# A minibinder against an IrrE N-terminal-like domain

The starting design was a 78-residue minibinder that laid a helix and a strand against its target, an IrrE N-terminal-like domain-containing protein from an Actinomycetes bacterium. All structures and binding effects described here were predicted by scoring modelled interfaces, and none was measured.

Target sequence: MALTTYVQNRRQAEDLVRGVGFDGPPVDQYVLAERLNIEIVEMTLPSWFFGVLVNLKGDFYITLNKGMPEHRKNFTLAHEIAHHQLHGAELAYMKNCKRDFFHREADVFAAELCMPTFILKKEAMKWCNDYRWLAKMFAVSETAMVRKLQELGILKNSHYECRS

Starting design: MSVKSSIEIQKKFSSEKSDLIIEIIEELLELLSSNSDFFGADVPDDDDDDDDTQHRDAIITIDGEIVAVHFVRAPKKH

Here is the predicted structure of the unmutated complex.
């Protein structure tokens, strides 16, 4: 089931972050890529081009648009790492009918890489679920942080309760 | 000349890998720029995770290897 897959993907992402040794935010996706032997090439590119994962006979490269804001670079990098981890062997036969599913899997995994549950639960408790501050700490957008906190049941549908 | 749903690059690998990646990206940009389906992608103000944002994957074949392209094109809401 797709729901079971998302649970497993989130666990795999947390295990990766934990295995590298991150204990607090932000989770630097450049460090993760380096640990996975993925070379990062930054280039000045058109604003519509975020990044790409390239597989050359088992050697992986990620190209990032140098002109992106930091949180977008971090998330874009996490998204391509997710493809590397979840879909690397399957990219050769990715069909149009599964394309949206693979993108959603990658986004779920990337969100966990940027906002690992074991780190976020600790910080959310410490900072009274202040999603604006948490977003800054984790180097993610406020939208991404709110979604993650709601997914975890930490933040309710309409507000958070503590704000500085 | 036909526009393909996948991109083929036939190059001899005589340079260092970093130079090869740059060449691949430059060729990819030319192909995507000439394809109206990828033209003018608008990046949302915030981190856009909505289903309304179009993500385009193009499968690029380089000497029989497969690469995935991920970029964001903001849809026109109508």
């Amino acid at each position: 089931m797709a729901l079971t897959t998302y649970v497993q993907n989130r666990r795999q992402a947390e295990d990766l972050v934990r295995g590298v040794g991150f204990d607090g935010p932000p989770v630097d996706q450049y460090v993760l890529a380096e640990r996975l032997n993925i070379e990062i090439v930054e280039m000045t590119l058109p604003s519509w081009f975020f990044g790409v994962l390239v597989n050359l006979k088992g050697d992986f490269y990620i190209t990032l648009n140098k002109g992106m804001p930091e949180h977008r670079k971090n998330f874009t990098l996490a998204h391509e790492i997710a493809h590397h981890q979840l879909h690397g062997a399957e990219l050769a036969y990715m069909k149009n009918c599964k394309r949206d599913f693979f993108h959603r899997e990658a986004d779920v995994f990337a969100a966990e890489l940027c906002m690992p549950t074991f780190i976020l639960k600790k910080e959310a408790m410490k900072w009274c679920n202040d999603y604006r501050w948490l977003a800054k700490m984790f180097a993610v957008s406020e939208t991404a942080m709110v979604r993650k906190l709601q997914e975890l049941g930490i933040l309710k549908n309409s507000h958070y309760e503590c704000r500085s | 000349m036909s526009v393909k749903s996948s991109i083929e690059i036939q190059k001899k690998f005589s340079s260092e890998k970093s130079d090869l990646i740059i060449e691949i990206i430059e060729e990819l940009l030319e192909l995507l720029s000439s394809n109206s389906d990828f033209f003018g992608a608008d990046v949302p103000d915030d981190d856009d995770d909505d289903d309304d944002t179009q993500h385009r994957d193009a499968i690029i074949t380089i000497d029989g290897e497969i690469v995935a392209v991920h970029f964001v094109r903001a849809p026109k809401k109508h």

On the binder's first helix, Leu20, Ile21, Ile24 and Ile25 covered the target's Met43, Leu56, Tyr61 and Thr63, while Leu28, Leu29 and Leu32 met the target loop carrying Trp48 and Phe49. The binder's second strand ran alongside the target's strand around Leu53, with binder His70 against target His79. Each variant was built on, and compared with, the best design so far, called the reference.

## The binder's strands and their surroundings

Arg73 to Val, in the second strand, was predicted to stabilize the complex. The arginine had made no steady contact, whereas the valine packed against the target's Trp48 and Phe49. A compact hydrophobic side chain probably suited this aromatic patch better than a long, charged one. This variant became the reference.

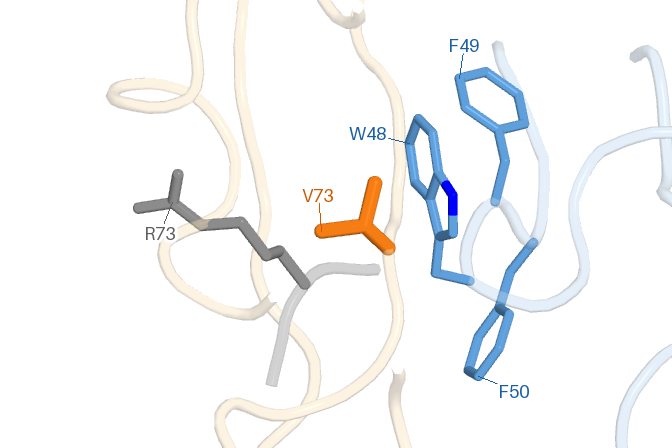
Arg73 to Val near target Trp48, Phe49 and Phe50, with the old binder laid onto the new pose, the old side chain gray, the new one orange and target residues blue. Throughout, dashed lines are the polar contacts of just the one model drawn; the text counts only contacts that most of the models share.

Gln10 to Asn in the first helix, with Asp47 to Gly in a loop, left predicted binding about the same. Position 10 only grazed the target with either side chain, and position 47 went from no steady contact to brushing target Arg72. Both seemed peripheral, and neither substitution was kept.

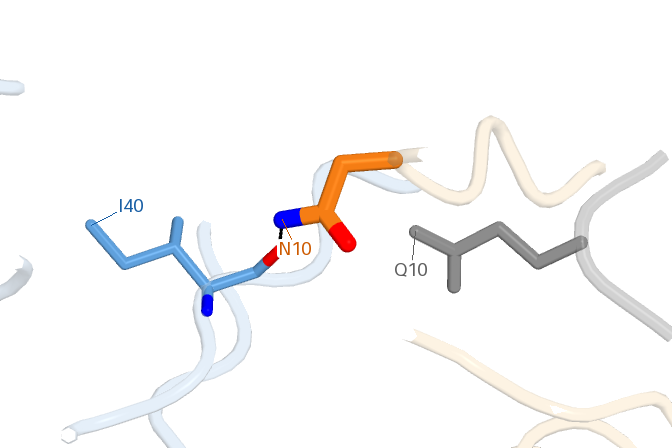
Gln10 to Asn near target Ile40, with the old binder laid onto the new pose.

With His55 to Glu in the first strand and Glu65 to Lys in the second, the design was expected to be a much stronger binder. His55 had rested against the target's His79 and His103. The glutamate kept that packing and added hydrogen bonds to target His79 and His83, despite lying near the like-charged target Asp107. Lys65 gave up packing on target Lys57 and put a positive charge near it. A carboxylate accepting hydrogen bonds from histidines is the more plausible source of the gain, but neither substitution was tested alone. Both were carried forward.

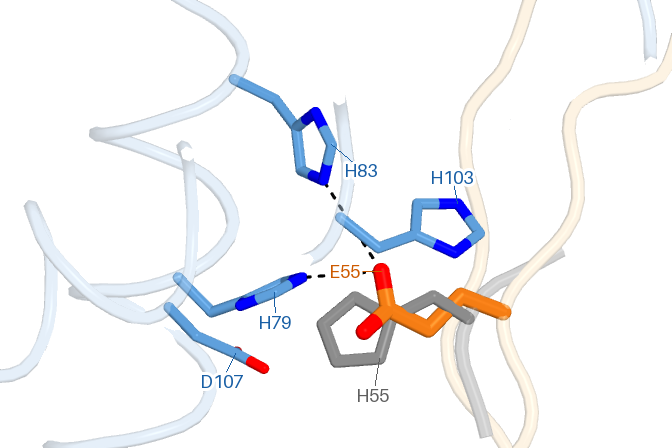
His55 to Glu among target His79, His83, His103 and Asp107.

His70 to Asn, in the second strand, was predicted to bind far more weakly. In the reference, the histidine packed on and hydrogen-bonded to the target's Glu80 and His83. Asparagine preserved the backbone pairing with target Leu53 and some packing on His83, but lost the bonds to Glu80 and His83. Its shorter amide apparently could not replace the ring.

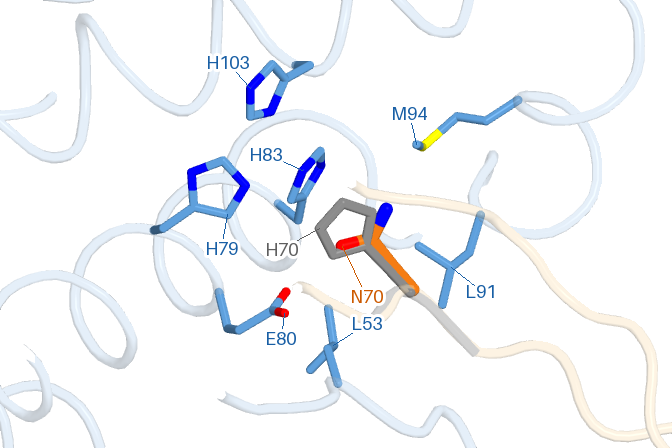
His70 to Asn, with target Leu53, His79, Glu80 and His83 among the residues drawn.

## The face of the first helix

The variant combining Leu28 to His in the helix with Asp57 to Asn in the first strand was far inferior by the score. Leu28 had packed on the target's Phe49 and Val52, and the more polar histidine found no steady partner. Position 57 lay against target Met94 before and after. Lost hydrophobic packing was the likelier cause, although the two effects were not separated.

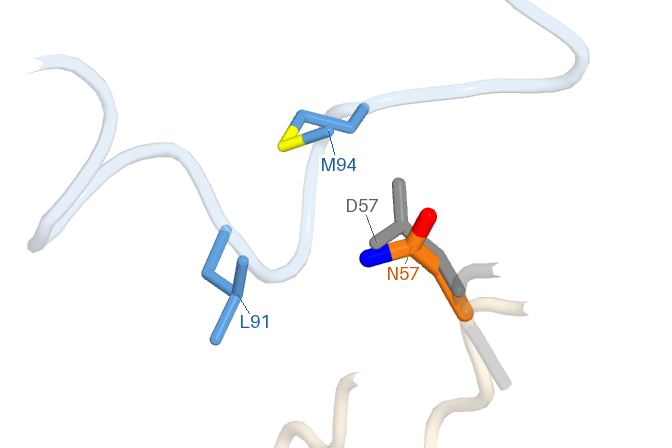
Asp57 to Asn near target Leu91 and Met94.

Pairing Ile25 to Gly with the same Asp57 to Asn was predicted to destabilize the complex greatly. Ile25 had covered the target's Met43 and Thr63, while glycine made only glancing contact. Glycine also tends to loosen helices, and new packing by the binder's Ile21 and Ile22 evidently did not compensate. Asn57 again touched target Met94, but its presence in both variants left its role open.

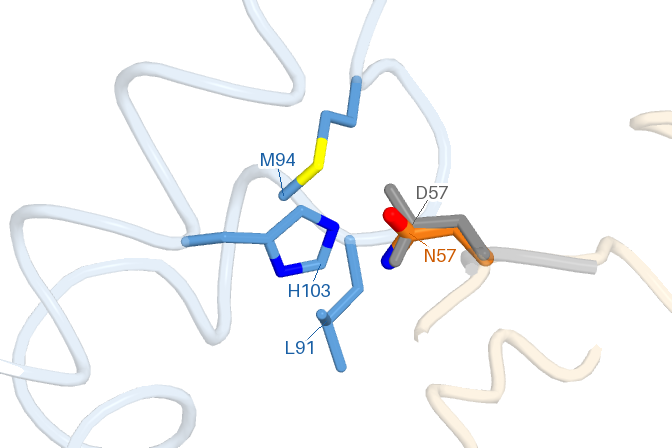
Asp57 to Asn beside target Leu91, Met94 and His103.

Ile24 to Trp, together with Lys65 to Asn, was expected to give a much weaker binder. Ile24 had packed on target Val54, and Lys65 had sat near target Lys57. The variant could not be placed on the target with confidence, so no new contacts could be read. Crowding by the bulky tryptophan was only a guess.

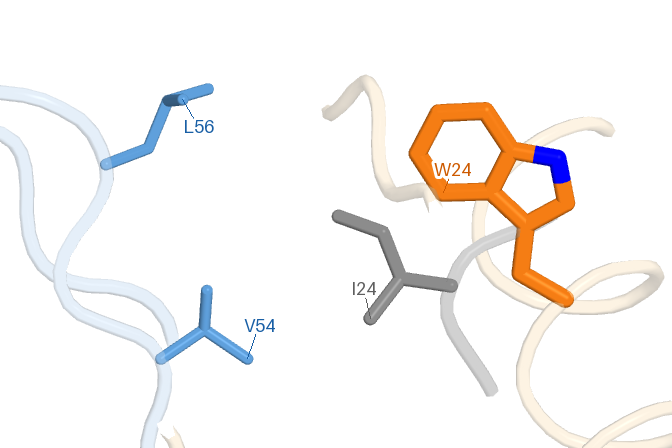
Ile24 to Trp with target Val54 and Leu56.

## The paired strand and the flanking contacts

His70 to Ser was predicted to bind much more weakly. Serine held the backbone pairing with target Leu53 and touched target Leu91, but no longer engaged the target's Glu80 or His83. Together with the asparagine variant, this suggested that the site needed histidine's reach and hydrogen bonding, which a smaller polar group could not supply.

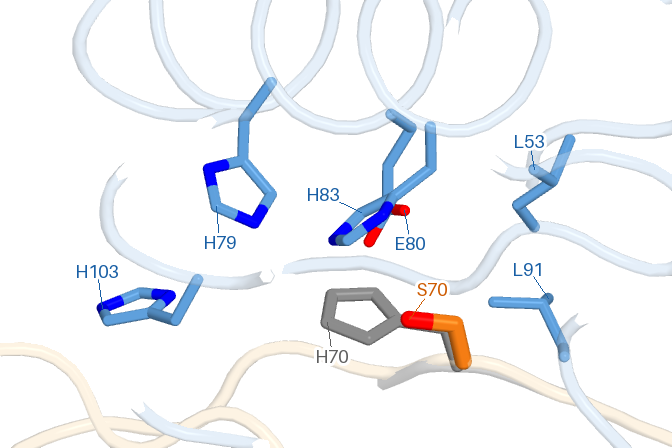
His70 to Ser, shown with target Leu53, His79, Glu80 and His83.

Ala68 to Ser, in the same strand, scored about level with the reference. The backbone hydrogen bond to target Asn55 persisted, and packing moved from target Ala92 to Leu91. Either small side chain seemed to fit, and alanine stayed.

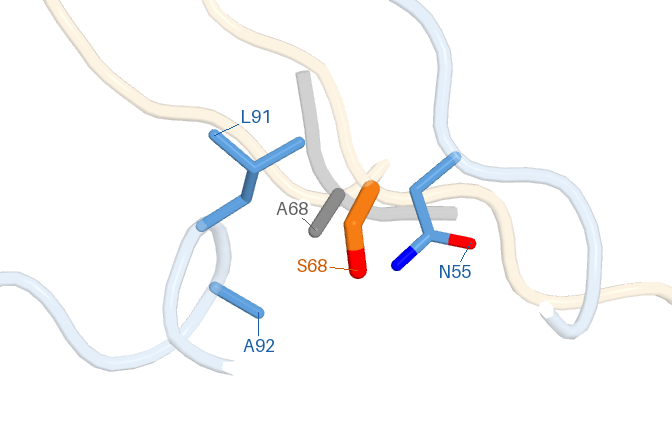
Ala68 to Ser near target Asn55, Leu91 and Ala92.

A large destabilization was predicted for Phe13 to Leu in the helix combined with Pro44 to Ile in the loop. Leu13 met the same target residues as the phenylalanine: Glu39, Val41 and Tyr61. Pro44 had packed on target Arg72 and hydrogen-bonded to it through the backbone, but Ile44 made no steady contact. This pointed toward the loop, without clearing the helix substitution.

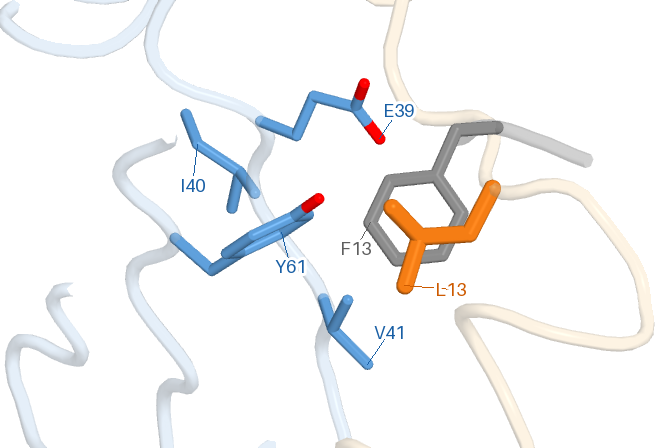
Phe13 to Leu beside target Glu39, Ile40, Val41 and Tyr61.

Val67 to Ile with Ala68 to Ser was expected to bind about as well as the reference. Both residues at position 67 packed on target Leu56, and Ser68 retained the backbone bond to target Asn55. The extra carbon reached no new partner, and the pair was not adopted.

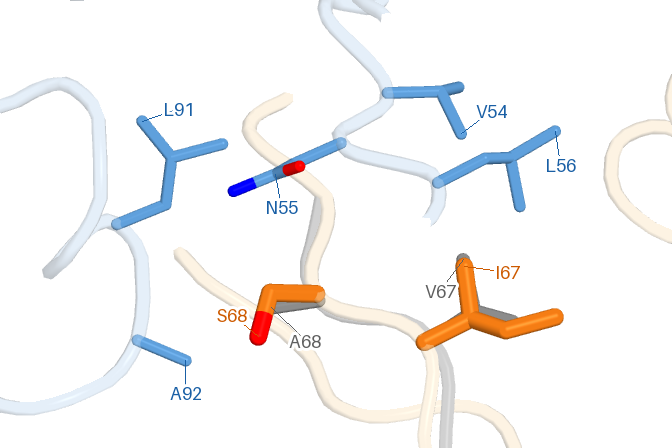
Val67 to Ile and Ala68 to Ser along target Val54, Asn55 and Leu56.

## The helix, the acidic loop and the strand's tip

Ile21 to Met and Leu29 to Ala, both in the helix, were together predicted to weaken binding. Methionine kept the contact with target Tyr61 and also reached target Val54. Alanine, however, lost leucine's hold on the target's Pro46, Trp48 and Phe49. Uncovering that hydrophobic loop may have outweighed any gain.

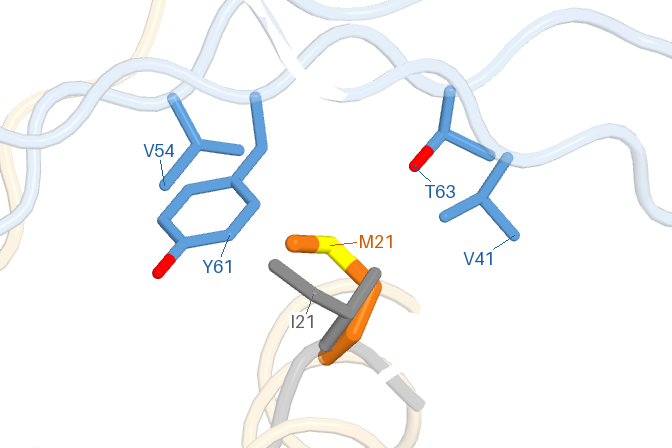
Ile21 to Met among target Val41, Val54, Tyr61 and Thr63.

Ile21 to Met with Asp50 to Met was inferior by the score. Met21 again touched the target's Val54 and Tyr61. In the loop, Asp50 had leaned on target Phe75, whereas Met50 settled on nothing. The loss could have come from either site, since Met21 was never tested alone.

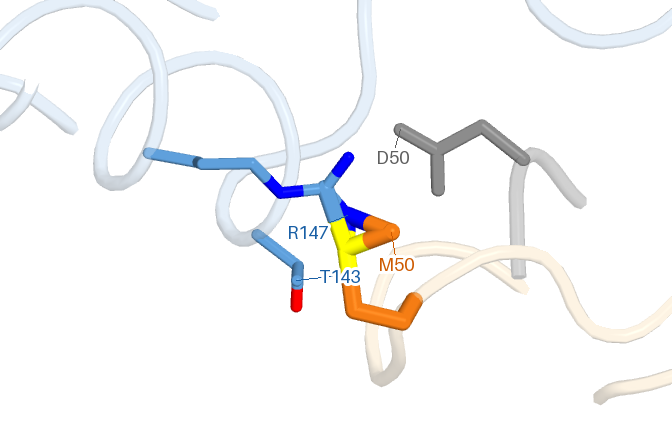
Asp50 to Met with target Thr143 and Arg147, the old binder laid onto the new pose.

Phe13 to Leu with Asp49 to Ala was expected to make a weaker binder. This time Leu13 kept target Tyr61 but lost target Glu39 and Val41. Position 49 was marginal with either residue, though nearby binder Val43 and Asp46 lost contacts with target Ser47 and His71, respectively. Reduced helix packing and a shifted loop were both plausible causes.

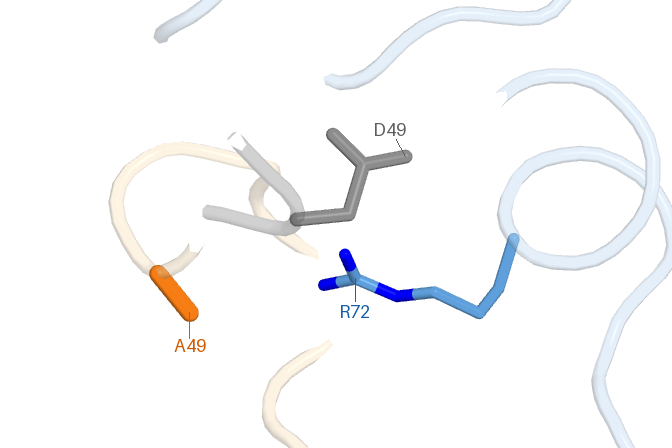
Asp49 to Ala near target Arg72, with the old binder laid onto the new pose.

Ile9 to Gln in the helix, with Val72 to Ile in the second strand, was predicted to bind more tightly. Gln9 gave up a contact with target Met43. Ile72 kept valine's backbone bonds to the target's Phe50 and Gly51 and its packing on Phe50, while extending to target His79 and Glu80. Binder Asp50 also moved from target Phe75 to Arg72. Better filling by the isoleucine was a reasonable explanation, though it was not isolated. The variant became the reference.

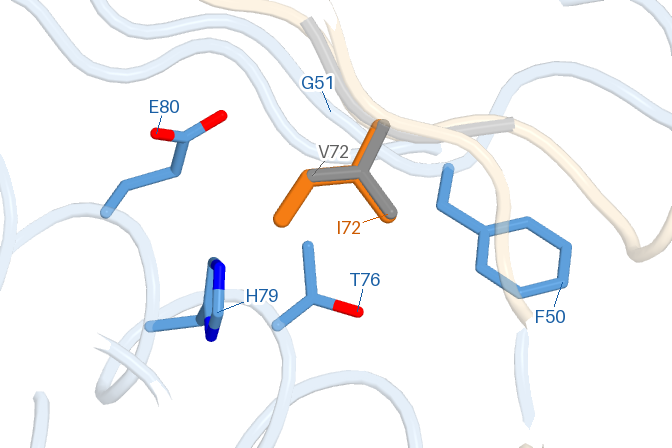
Val72 to Ile among target Phe50, Gly51, Thr76, His79 and Glu80.

Pro44 to Val was predicted to destabilize the complex severely. Like isoleucine before it, valine lost the packing on target Arg72, and the binder's Phe38 and Val43 came away from the target's Trp48 and Ser47, respectively. Proline's rigid ring may have held the loop in a shape that neither branched residue supported.

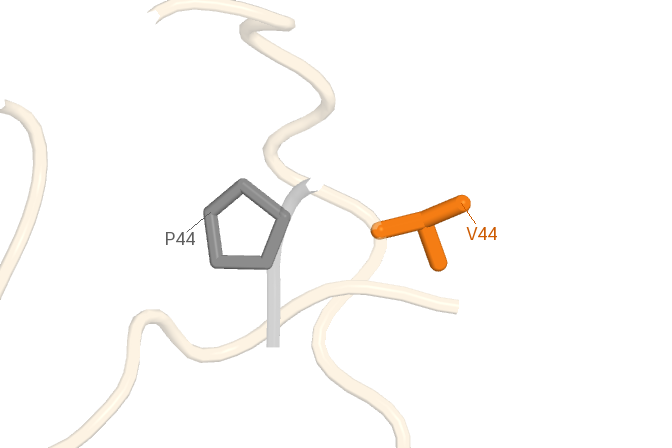
Pro44 to Val, with the old binder laid onto the new pose and no target residue close enough to draw.

## The interface as a whole

The best design carried Ile9 to Gln, His55 to Glu, Glu65 to Lys, Val72 to Ile and Arg73 to Val. It was expected to be a far stronger binder than the start, and its interface was modelled with confidence.

Final design: MSVKSSIEQQKKFSSEKSDLIIEIIEELLELLSSNSDFFGADVPDDDDDDDDTQERDAIITIDGKIVAVHFIVAPKKH

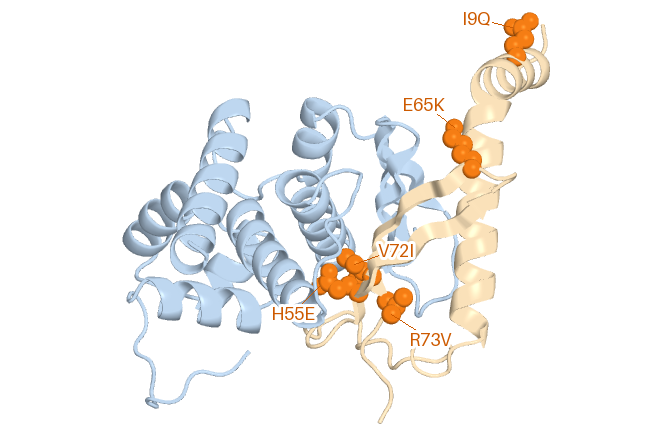
The final complex, with the target pale blue, the binder pale orange and side chains that differ from the start as orange spheres.

The predictions favored a strand paired with the target's backbone from Phe50 to Asn55, with Val73 against target Trp48. At the target's His79, Glu80 and His83, they favored histidine at binder position 70 and, as parts of paired substitutions, glutamate at 55 and isoleucine at 72. They also favored aliphatic side chains at binder positions 24, 25, 28 and 29 over the target's hydrophobic surface, although that evidence came from paired substitutions too. In the loop, they favored Pro44 against target Arg72, with Asp50 and Asp51 forming salt bridges to target Arg72 and Arg147 in the final model.

Binder positions 10, 47, 67 and 68 tolerated the changes tried. The predictions argued against smaller polar residues at 70 and branched replacements for Pro44 and, less directly, against shrinking the helix's contact residues or making them polar or much bulkier.